# Editing a minibinder against a lipoyl-binding domain

We began with a 94-residue minibinder that laid two helices across the strands and loops of its target, a lipoyl-binding domain-containing protein from Chloroflexota.

The starting design: SLFPSEEEMAKQIRAFMDMAKKRGMSVEETAERRASYVWRDALHYGRVGALLGLDARSVIEKYVAEQIKVFKKENPDNPKLVEAFKAELEKKLN

The target, possibly one domain of the full protein: MATNVILPALGMSQDTGKILQWLKHEGEQVAKGELLAEIETDKATVEIEAPADGILARISAAAGDDVPVGKVIATILAPGEIASG

Co-folded model of the target and the binder:
């Protein structure tokens, strides 16, 4: 089962964030709670955690991009997910 | 190609520098943090290169050199920052 990675709520007035850095790359194995990316907001740098164990895939926002809250920015694939295409 | 394009690197650097300016980061803080981001990616490209049969150290060094080149282009009026950034990466290479 694939699990989407979304840009989380960043505060009451913040509806976008800018990706500063991916801390994991496509194809890497991740554990639930591992840090995936750092996001710049008006107030602070915020870290995105993996929502599930699996393989980080389908990264759809690059470092330097502005991303709205709630947008899917990557997927975590369970073992065997890649075989189904 | 294995690496981001020069334009992609420049975009990443501009986003980083905008953050550093907004946060009032010192030259030292800016250089160290940017070098840490670059090093993390360099290690990734080294691993990918090794899977493709390349020498990982050579891939890492090439990526670091490209990042220094683009960083200098993006910061033409700040030679102290550029030198601090280079020094941080040289520490990681050693």
């Amino acid at each position: 089962m694939a699990t989407n990675v979304i840009l989380p709520a960043l505060g009451m007035s913040q509806d976008t964030g800018k990706i500063l850095q991916w801390l994991k790359h496509e194809g890497e194995q991740v554990a639930k709670g591992e840090l995936l990316a750092e996001i710049e907001t008006d107030k602070a740098t915020v870290e995105i955690e993996a929502p599930a164990d699996g393989i980080l895939a389908r990264i759809s926002a690059a470092a330097g991009d502005d991303v709205p809250v709630g947008k899917v920015i990557a997927t975590i694939l369970a073992p065997g997910e890649i075989a189904s295409g | 190609s294995l690496f981001p394009s020069e334009e992609e690197m420049a975009k990443q650097i501009r986003a980083f520098m905008d953050m550093a300016k907004k946060r009032g980061m010192s030259v030292e803080e800016t250089a160290e943090r940017r070098a840490s981001y670059v090093w993390r990616d360099a290690l990734h490209y080294g691993r990918v290169g090794a899977l493709l049969g390349l020498d990982a150290r050579s891939v890492i060094e090439k990526y670091v050199a490209e990042q220094i080149k683009v960083f200098k282009k993006e910061n033409p009026d700040n030679p102290k920052l550029v030198e601090a950034f280079k020094a941080e990466l040289e520490k990681k290479l050693n």

Every structure and outcome here came from a computational prediction of the interface, and none was measured.

Along helix 1 of the binder, Lys11 paired with target Asp65 and lay against Gly64, while Gln12, Ala15 and Met19 rested on target Ala63, Lys18 and Leu20, respectively. Met19 also touched target Glu40. Binder Arg23 formed a salt bridge with that glutamate and hydrogen-bonded to the target backbone at Thr41 and Ala44.

On helix 2, Arg33 and Tyr37 made polar contacts with target Glu38, and Arg40 reached the backbone of target Leu23. Binder Asp41 hydrogen-bonded to target Gln21 and His25, and binder His44 leaned on that same histidine. This design was our first reference, meaning the best so far, on which each step was built and against which it was judged.

## Step 1: His44→Gln

In the His44→Gln variant, the predicted interaction with the target was greatly weakened. The histidine had rested against target His25, whereas the variant could not be placed reliably. Glutamine is polar too but has no ring, so a flat surface may have mattered here. We kept His44.

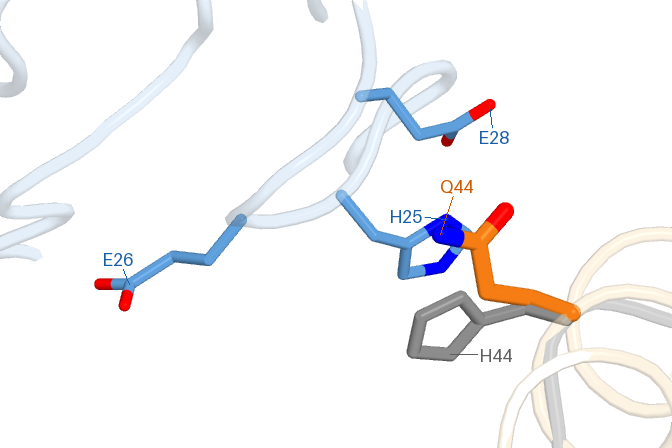
His44→Gln laid onto the earlier pose near target His25, Glu26 and Glu28, with the old side chain gray, the new one orange and target residues blue. Dashes in these pictures mark polar contacts in a single prediction; a bond that most other predictions lack is treated as absent in the text.

## Step 2: Arg23→Gln

Variant Arg23→Gln behaved as a severely compromised binder in the prediction. Arginine had engaged both target Glu40 and the neighboring loop backbone, and without it no dependable pose emerged. The shorter, neutral glutamine probably could not do both jobs, and the edit was dropped.

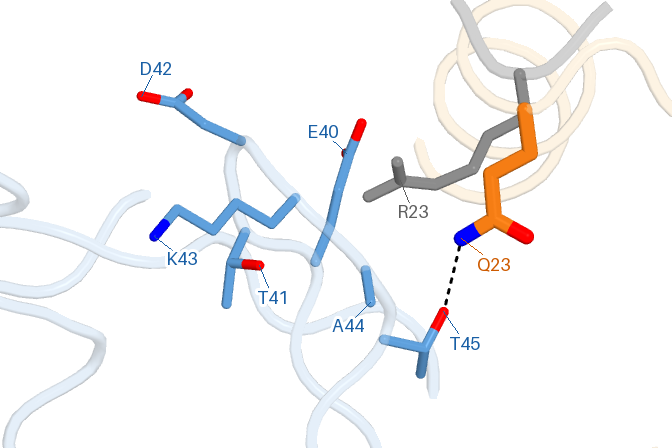
Arg23→Gln beside the target stretch from Glu40 to Thr45.

## Step 3: Ala15→His + Tyr37→Ser + Asp41→Gln

With Ala15→His + Tyr37→Ser + Asp41→Gln, modelled binding deteriorated sharply. The original residues had touched target Lys18, Gln21, His25 and Glu38, while the variant's placement was uncertain. Crowding at position 15 or lost hydrogen bonds on helix 2 could have been responsible, but we could not separate them. The reference stood.

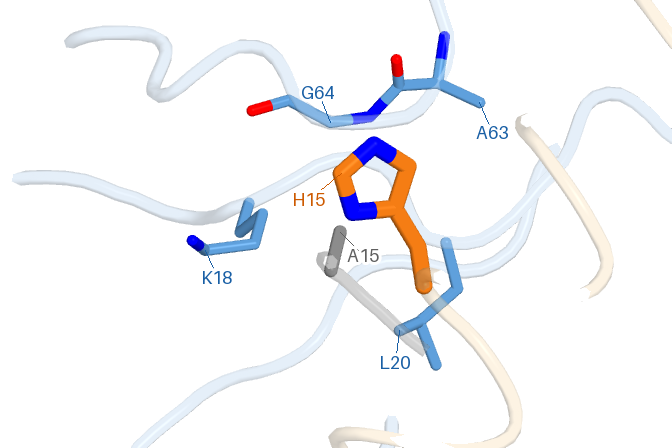
Ala15→His near target Lys18, Leu20, Ala63 and Gly64.

## Step 4: Ala15→Phe + Arg23→Trp + Tyr37→Leu

After Ala15→Phe + Arg23→Trp + Tyr37→Leu, predicted affinity was greatly diminished, and no trustworthy arrangement remained. The set added bulk where alanine had met target Lys18 and removed the groups that had bonded to target Glu40 and Glu38. Any of these might have hurt, and none was kept.

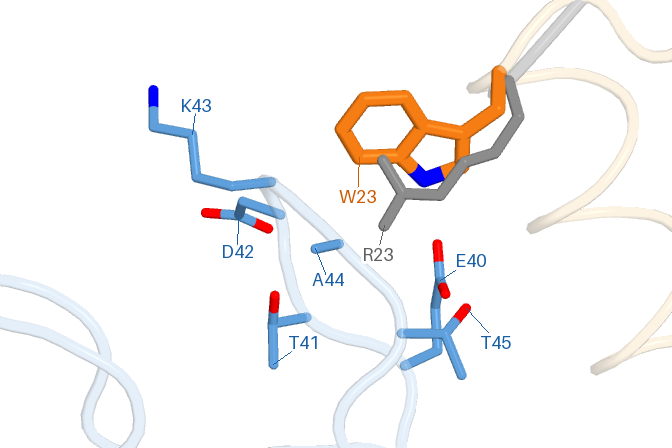
Arg23→Trp laid onto the earlier pose beside target Glu40 through Thr45.

## Step 5: Gln12→Phe + Lys22→Tyr + His44→Leu

When Gln12→Phe + Lys22→Tyr + His44→Leu came in, we saw much looser predicted binding, with no clear docking position. Gln12 had rested on target Ala63, Lys22 had grazed target Glu40 through Asp42, and His44 had met target His25. Losing the ring at 44 echoed step 1, although the other edits may have contributed. All three were discarded.

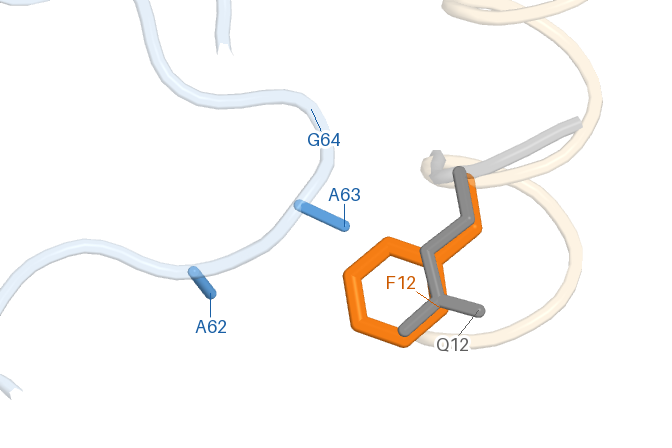
Gln12→Phe laid onto the earlier pose near target Ala62, Ala63 and Gly64.

## Step 6: Ala56→Pro

In the Ala56→Pro variant, the computed interaction was essentially preserved. This position lay in helix 3, where neither residue held a lasting contact with the target. Proline often disturbs a helix, but any such cost did not show at the interface. With nothing gained, we kept alanine.

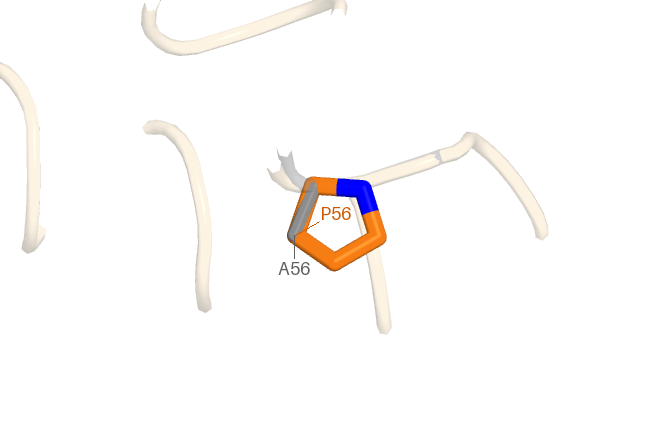
Ala56→Pro with the old binder laid onto the new pose and no target residue close enough to draw.

## Step 7: Glu8→Arg

Variant Glu8→Arg behaved as an improved binder in the prediction. The glutamate on helix 1 had lacked a stable partner, whereas arginine formed a salt bridge with target Asp65 and a hydrogen bond to the backbone of target Ala63. Reversing the charge plausibly suited this acidic spot, and the variant became the reference.

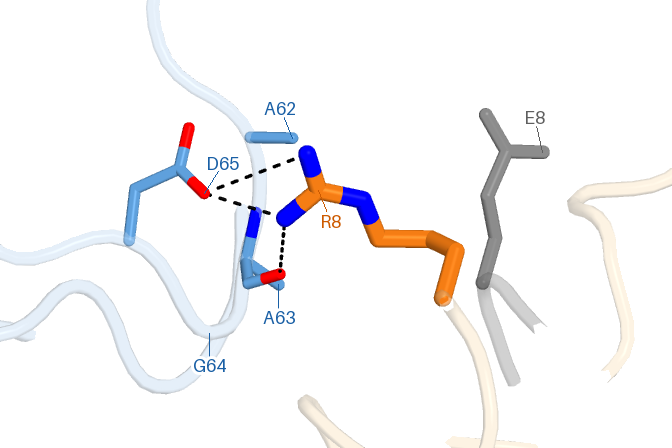
Glu8→Arg near target Ala62, Ala63, Gly64 and Asp65.

## Step 8: Gln12→Ala + Met17→Val + Tyr37→His

With Gln12→Ala + Met17→Val + Tyr37→His, modelled binding improved over the reference. Ala12 still rested on target Ala63, and position 17 had no lasting target contact before or after. His37 stayed against target Gln21 but lacked tyrosine's hydrogen bond to target Glu38.

Elsewhere, binder Arg33 lost its salt bridge to target Glu38, and binder Arg40 lost its bond to the target backbone. The contacts therefore did not explain the gain, and no single edit could take the credit. All three were carried forward.

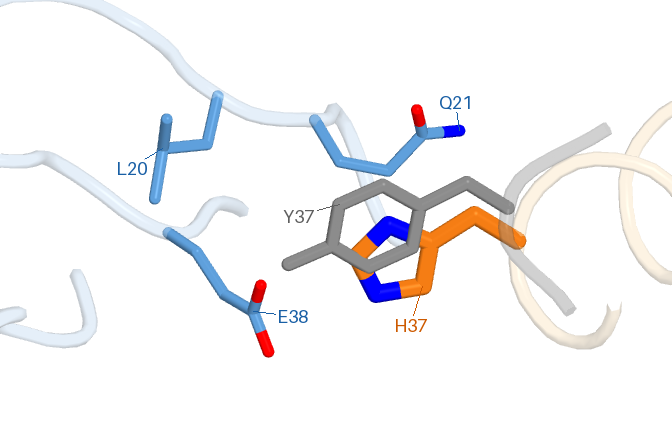
Tyr37→His near target Leu20, Gln21 and Glu38.

## Step 9: Arg23→Lys

After Arg23→Lys, predicted affinity fell far below that of the reference. There, arginine had paired with target Glu40 and bonded to the target backbone at Thr41, Lys43 and Ala44. Lysine made only a hydrogen bond to target Thr45, and binder Lys22 lost its bond to target Thr41.

Positive charge alone was apparently insufficient, perhaps because arginine's broad guanidinium group can span several acceptors. Arg23 stayed.

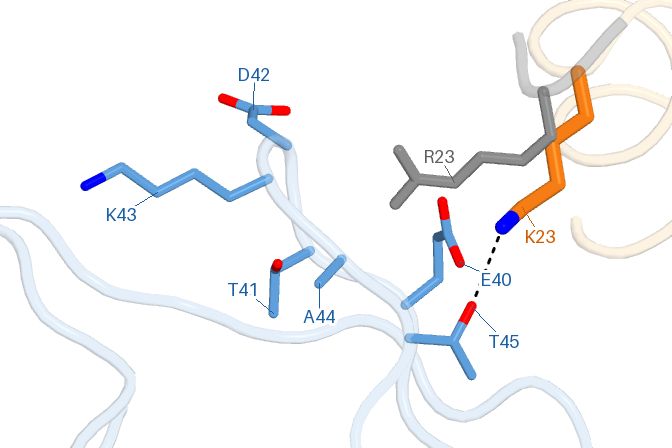
Arg23→Lys beside target Glu40 through Thr45.

## Step 10: His44→Phe

When His44→Phe came in, predicted binding held about steady. Phenylalanine kept the contact with target His25 and also touched target Glu28, which gained a salt bridge from binder Arg47. Set beside the glutamine result, this suggested that a ring mattered more than polarity here. The added contacts brought no clear benefit, so His44 remained.

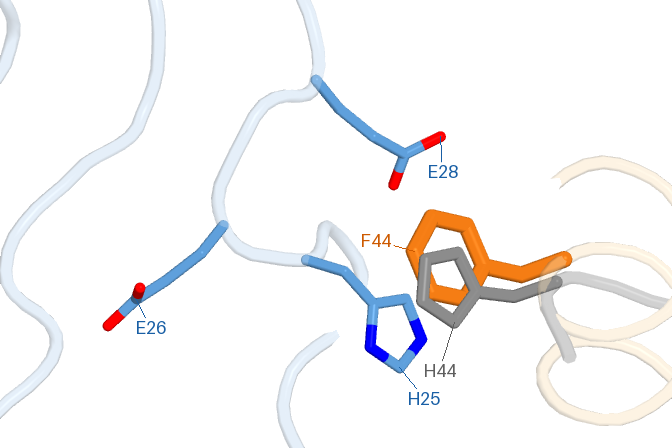
His44→Phe near target His25, Glu26 and Glu28.

## Step 11: Asp41→Trp

In the Asp41→Trp variant, the computed interaction was much weaker. Tryptophan still lay against target His25, but aspartate's hydrogen bonds to that residue and to target Gln21 were gone. A new bond from binder His37 to Gln21 apparently could not make up for losing the compact carboxylate. We kept Asp41.

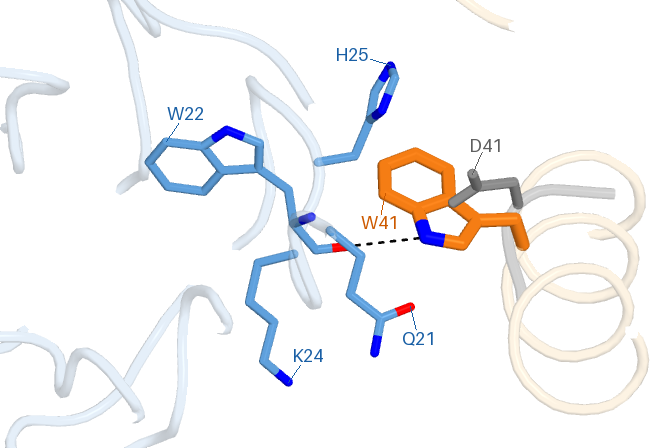
Asp41→Trp near target Gln21, Trp22, Lys24 and His25.

## Step 12: Arg40→Ile

Variant Arg40→Ile was predicted to be a better binder. Since step 8, the arginine had merely leaned on target Leu23, and isoleucine kept that contact with a branched, nonpolar side chain that probably suited leucine better.

Binder Arg33 also regained its salt bridge with target Glu38, and binder His37 gained a backbone hydrogen bond with target Gln21, so helix 2 may have settled more favorably. This became the reference.

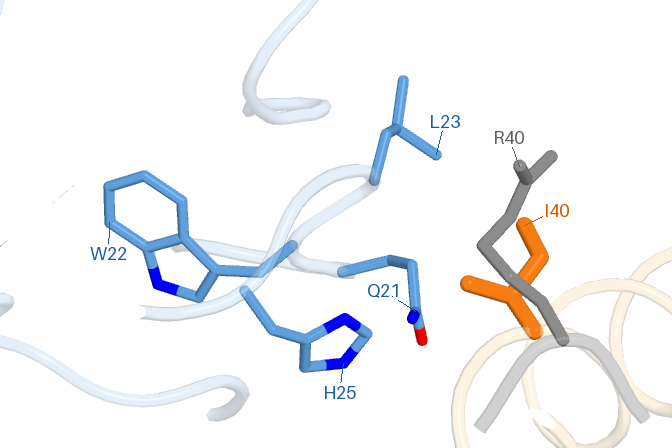
Arg40→Ile near target Gln21, Trp22, Leu23 and His25.

## Step 13: Lys22→His + Asp41→Met + Arg47→Asn

With Lys22→His + Asp41→Met + Arg47→Asn, modelled binding deteriorated badly, leaving the pose unresolved. In the reference, Lys22 had paired with target Glu40 and bonded to the backbone of target Thr41, Asp41 had held its two hydrogen bonds, and Arg47 had only brushed target Glu28. Disturbing polar contacts on both helices was a plausible cause, and the set was dropped.

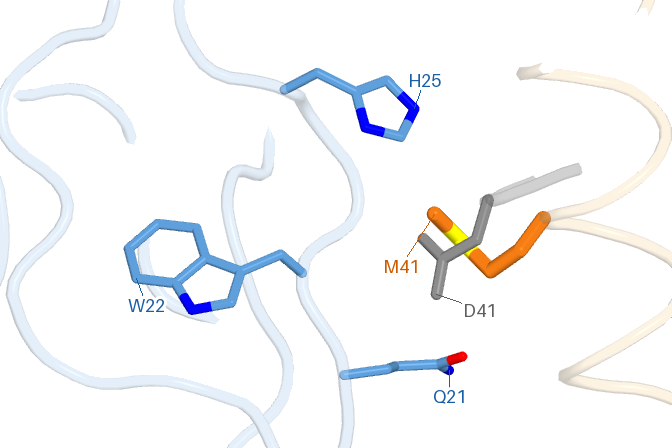
Asp41→Met near target Gln21, Trp22 and His25.

## Step 14: Arg33→Gln

After Arg33→Gln, predicted affinity was roughly retained. The salt bridge to target Glu38 disappeared, glutamine found no regular partner, and binder Arg8 lost its bond to the backbone of target Ala63. The bridge thus seemed dispensable, as exposed ion pairs often are, but the reference did not change.

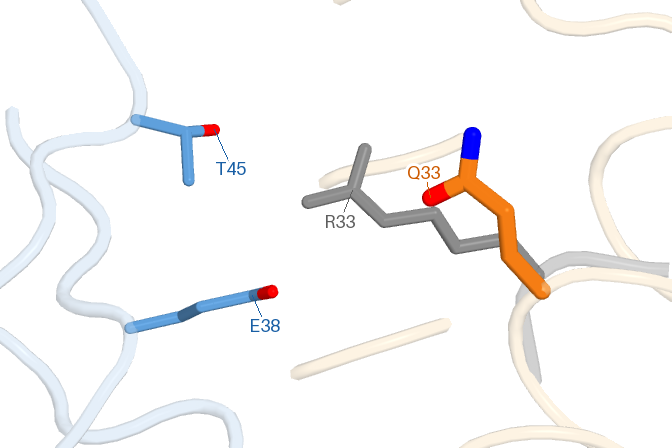
Arg33→Gln near target Glu38 and Thr45.

## Step 15: His37→Tyr

When His37→Tyr restored the original residue, we saw about the same predicted binding. By now histidine also hydrogen-bonded to target Glu38. Tyrosine kept that bond and the contacts with target Gln21, and added packing against target Leu20 and Glu38. Either polar ring appeared adequate in this setting, and His37 stayed.

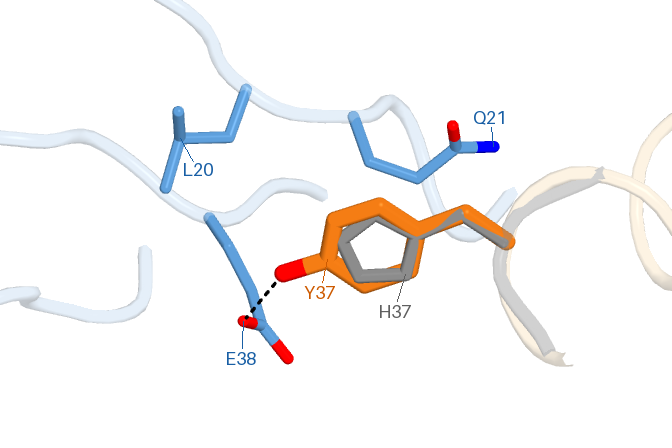
His37→Tyr near target Leu20, Gln21 and Glu38.

## Step 16: Arg23→Leu

In the Arg23→Leu variant, the modelled interaction was severely weakened. In this reference arginine had only rested on target Ala44, so its own contacts hardly explained so large a loss. Leucine skimmed target Lys43 through Thr45, and binder Met19 gained a contact with Thr45.

Meanwhile, binder Lys22 lost its packing on target Glu40 and its bond to target Thr41. As in step 9, arginine may have helped keep its neighbor on the loop. The edit was discarded.

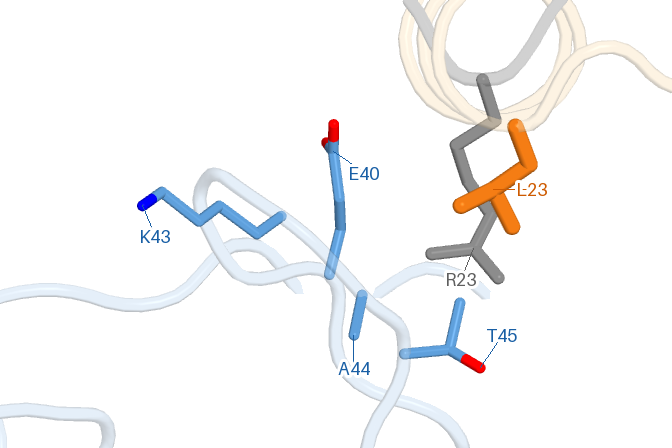
Arg23→Leu near target Glu40, Lys43, Ala44 and Thr45.

## Step 17: Met19→Lys + Lys22→His + Asp41→Asn

Variant Met19→Lys + Lys22→His + Asp41→Asn behaved as a far poorer binder in the prediction and had no reliable placement. It put a charge where methionine had covered target Leu20, removed the lysine paired with target Glu40, and neutralized the partner of target Gln21 and His25. Their separate costs were unknown, and the reference stood.

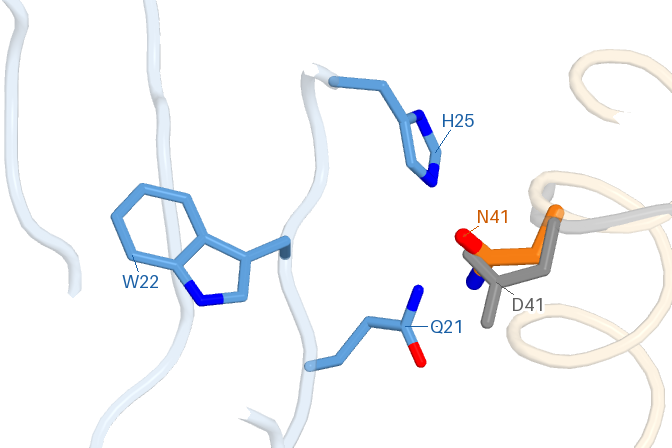
Asp41→Asn laid onto the earlier pose near target Gln21, Trp22 and His25.

## The resulting design

The best design overall came from step 12 and carried Glu8→Arg + Gln12→Ala + Met17→Val + Tyr37→His + Arg40→Ile. It had a confidently modelled interface and was predicted to bind far better than the start.

Its sequence: SLFPSEERMAKAIRAFVDMAKKRGMSVEETAERRASHVWIDALHYGRVGALLGLDARSVIEKYVAEQIKVFKKENPDNPKLVEAFKAELEKKLN

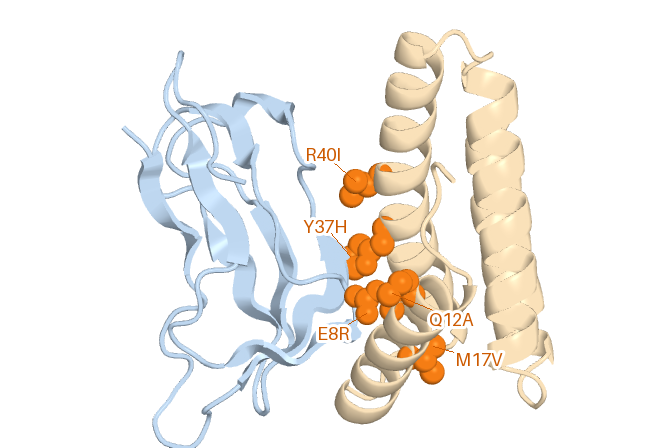
The whole final complex, with the target pale blue, the binder pale orange and side chains that differ from the start as orange spheres.

## What this target wanted from a binder

On helix 1, the predictions favored arginine at position 8, joining Lys11 at target Asp65, and arginine specifically at 23, where glutamine, lysine and leucine each cost heavily. Between them, binder Ala12, Ala15 and Met19 supplied nonpolar packing and Lys22 engaged target Glu40, although none of these four positions was tested alone.

On helix 2, they favored nonpolar isoleucine over arginine at 40, against target Leu23, and aspartate at 41, bonding to target Gln21 and His25. They accepted histidine or tyrosine at 37 and histidine or phenylalanine at 44, while the charge at 33 appeared optional.

The changes to avoid were replacing binder Arg23, trading the ring at 44 for glutamine, and putting bulky tryptophan at 41. Every combination that removed Asp41 also fared poorly. Extra contacts alone, as Phe44 and Tyr37 showed, did not ensure tighter predicted binding.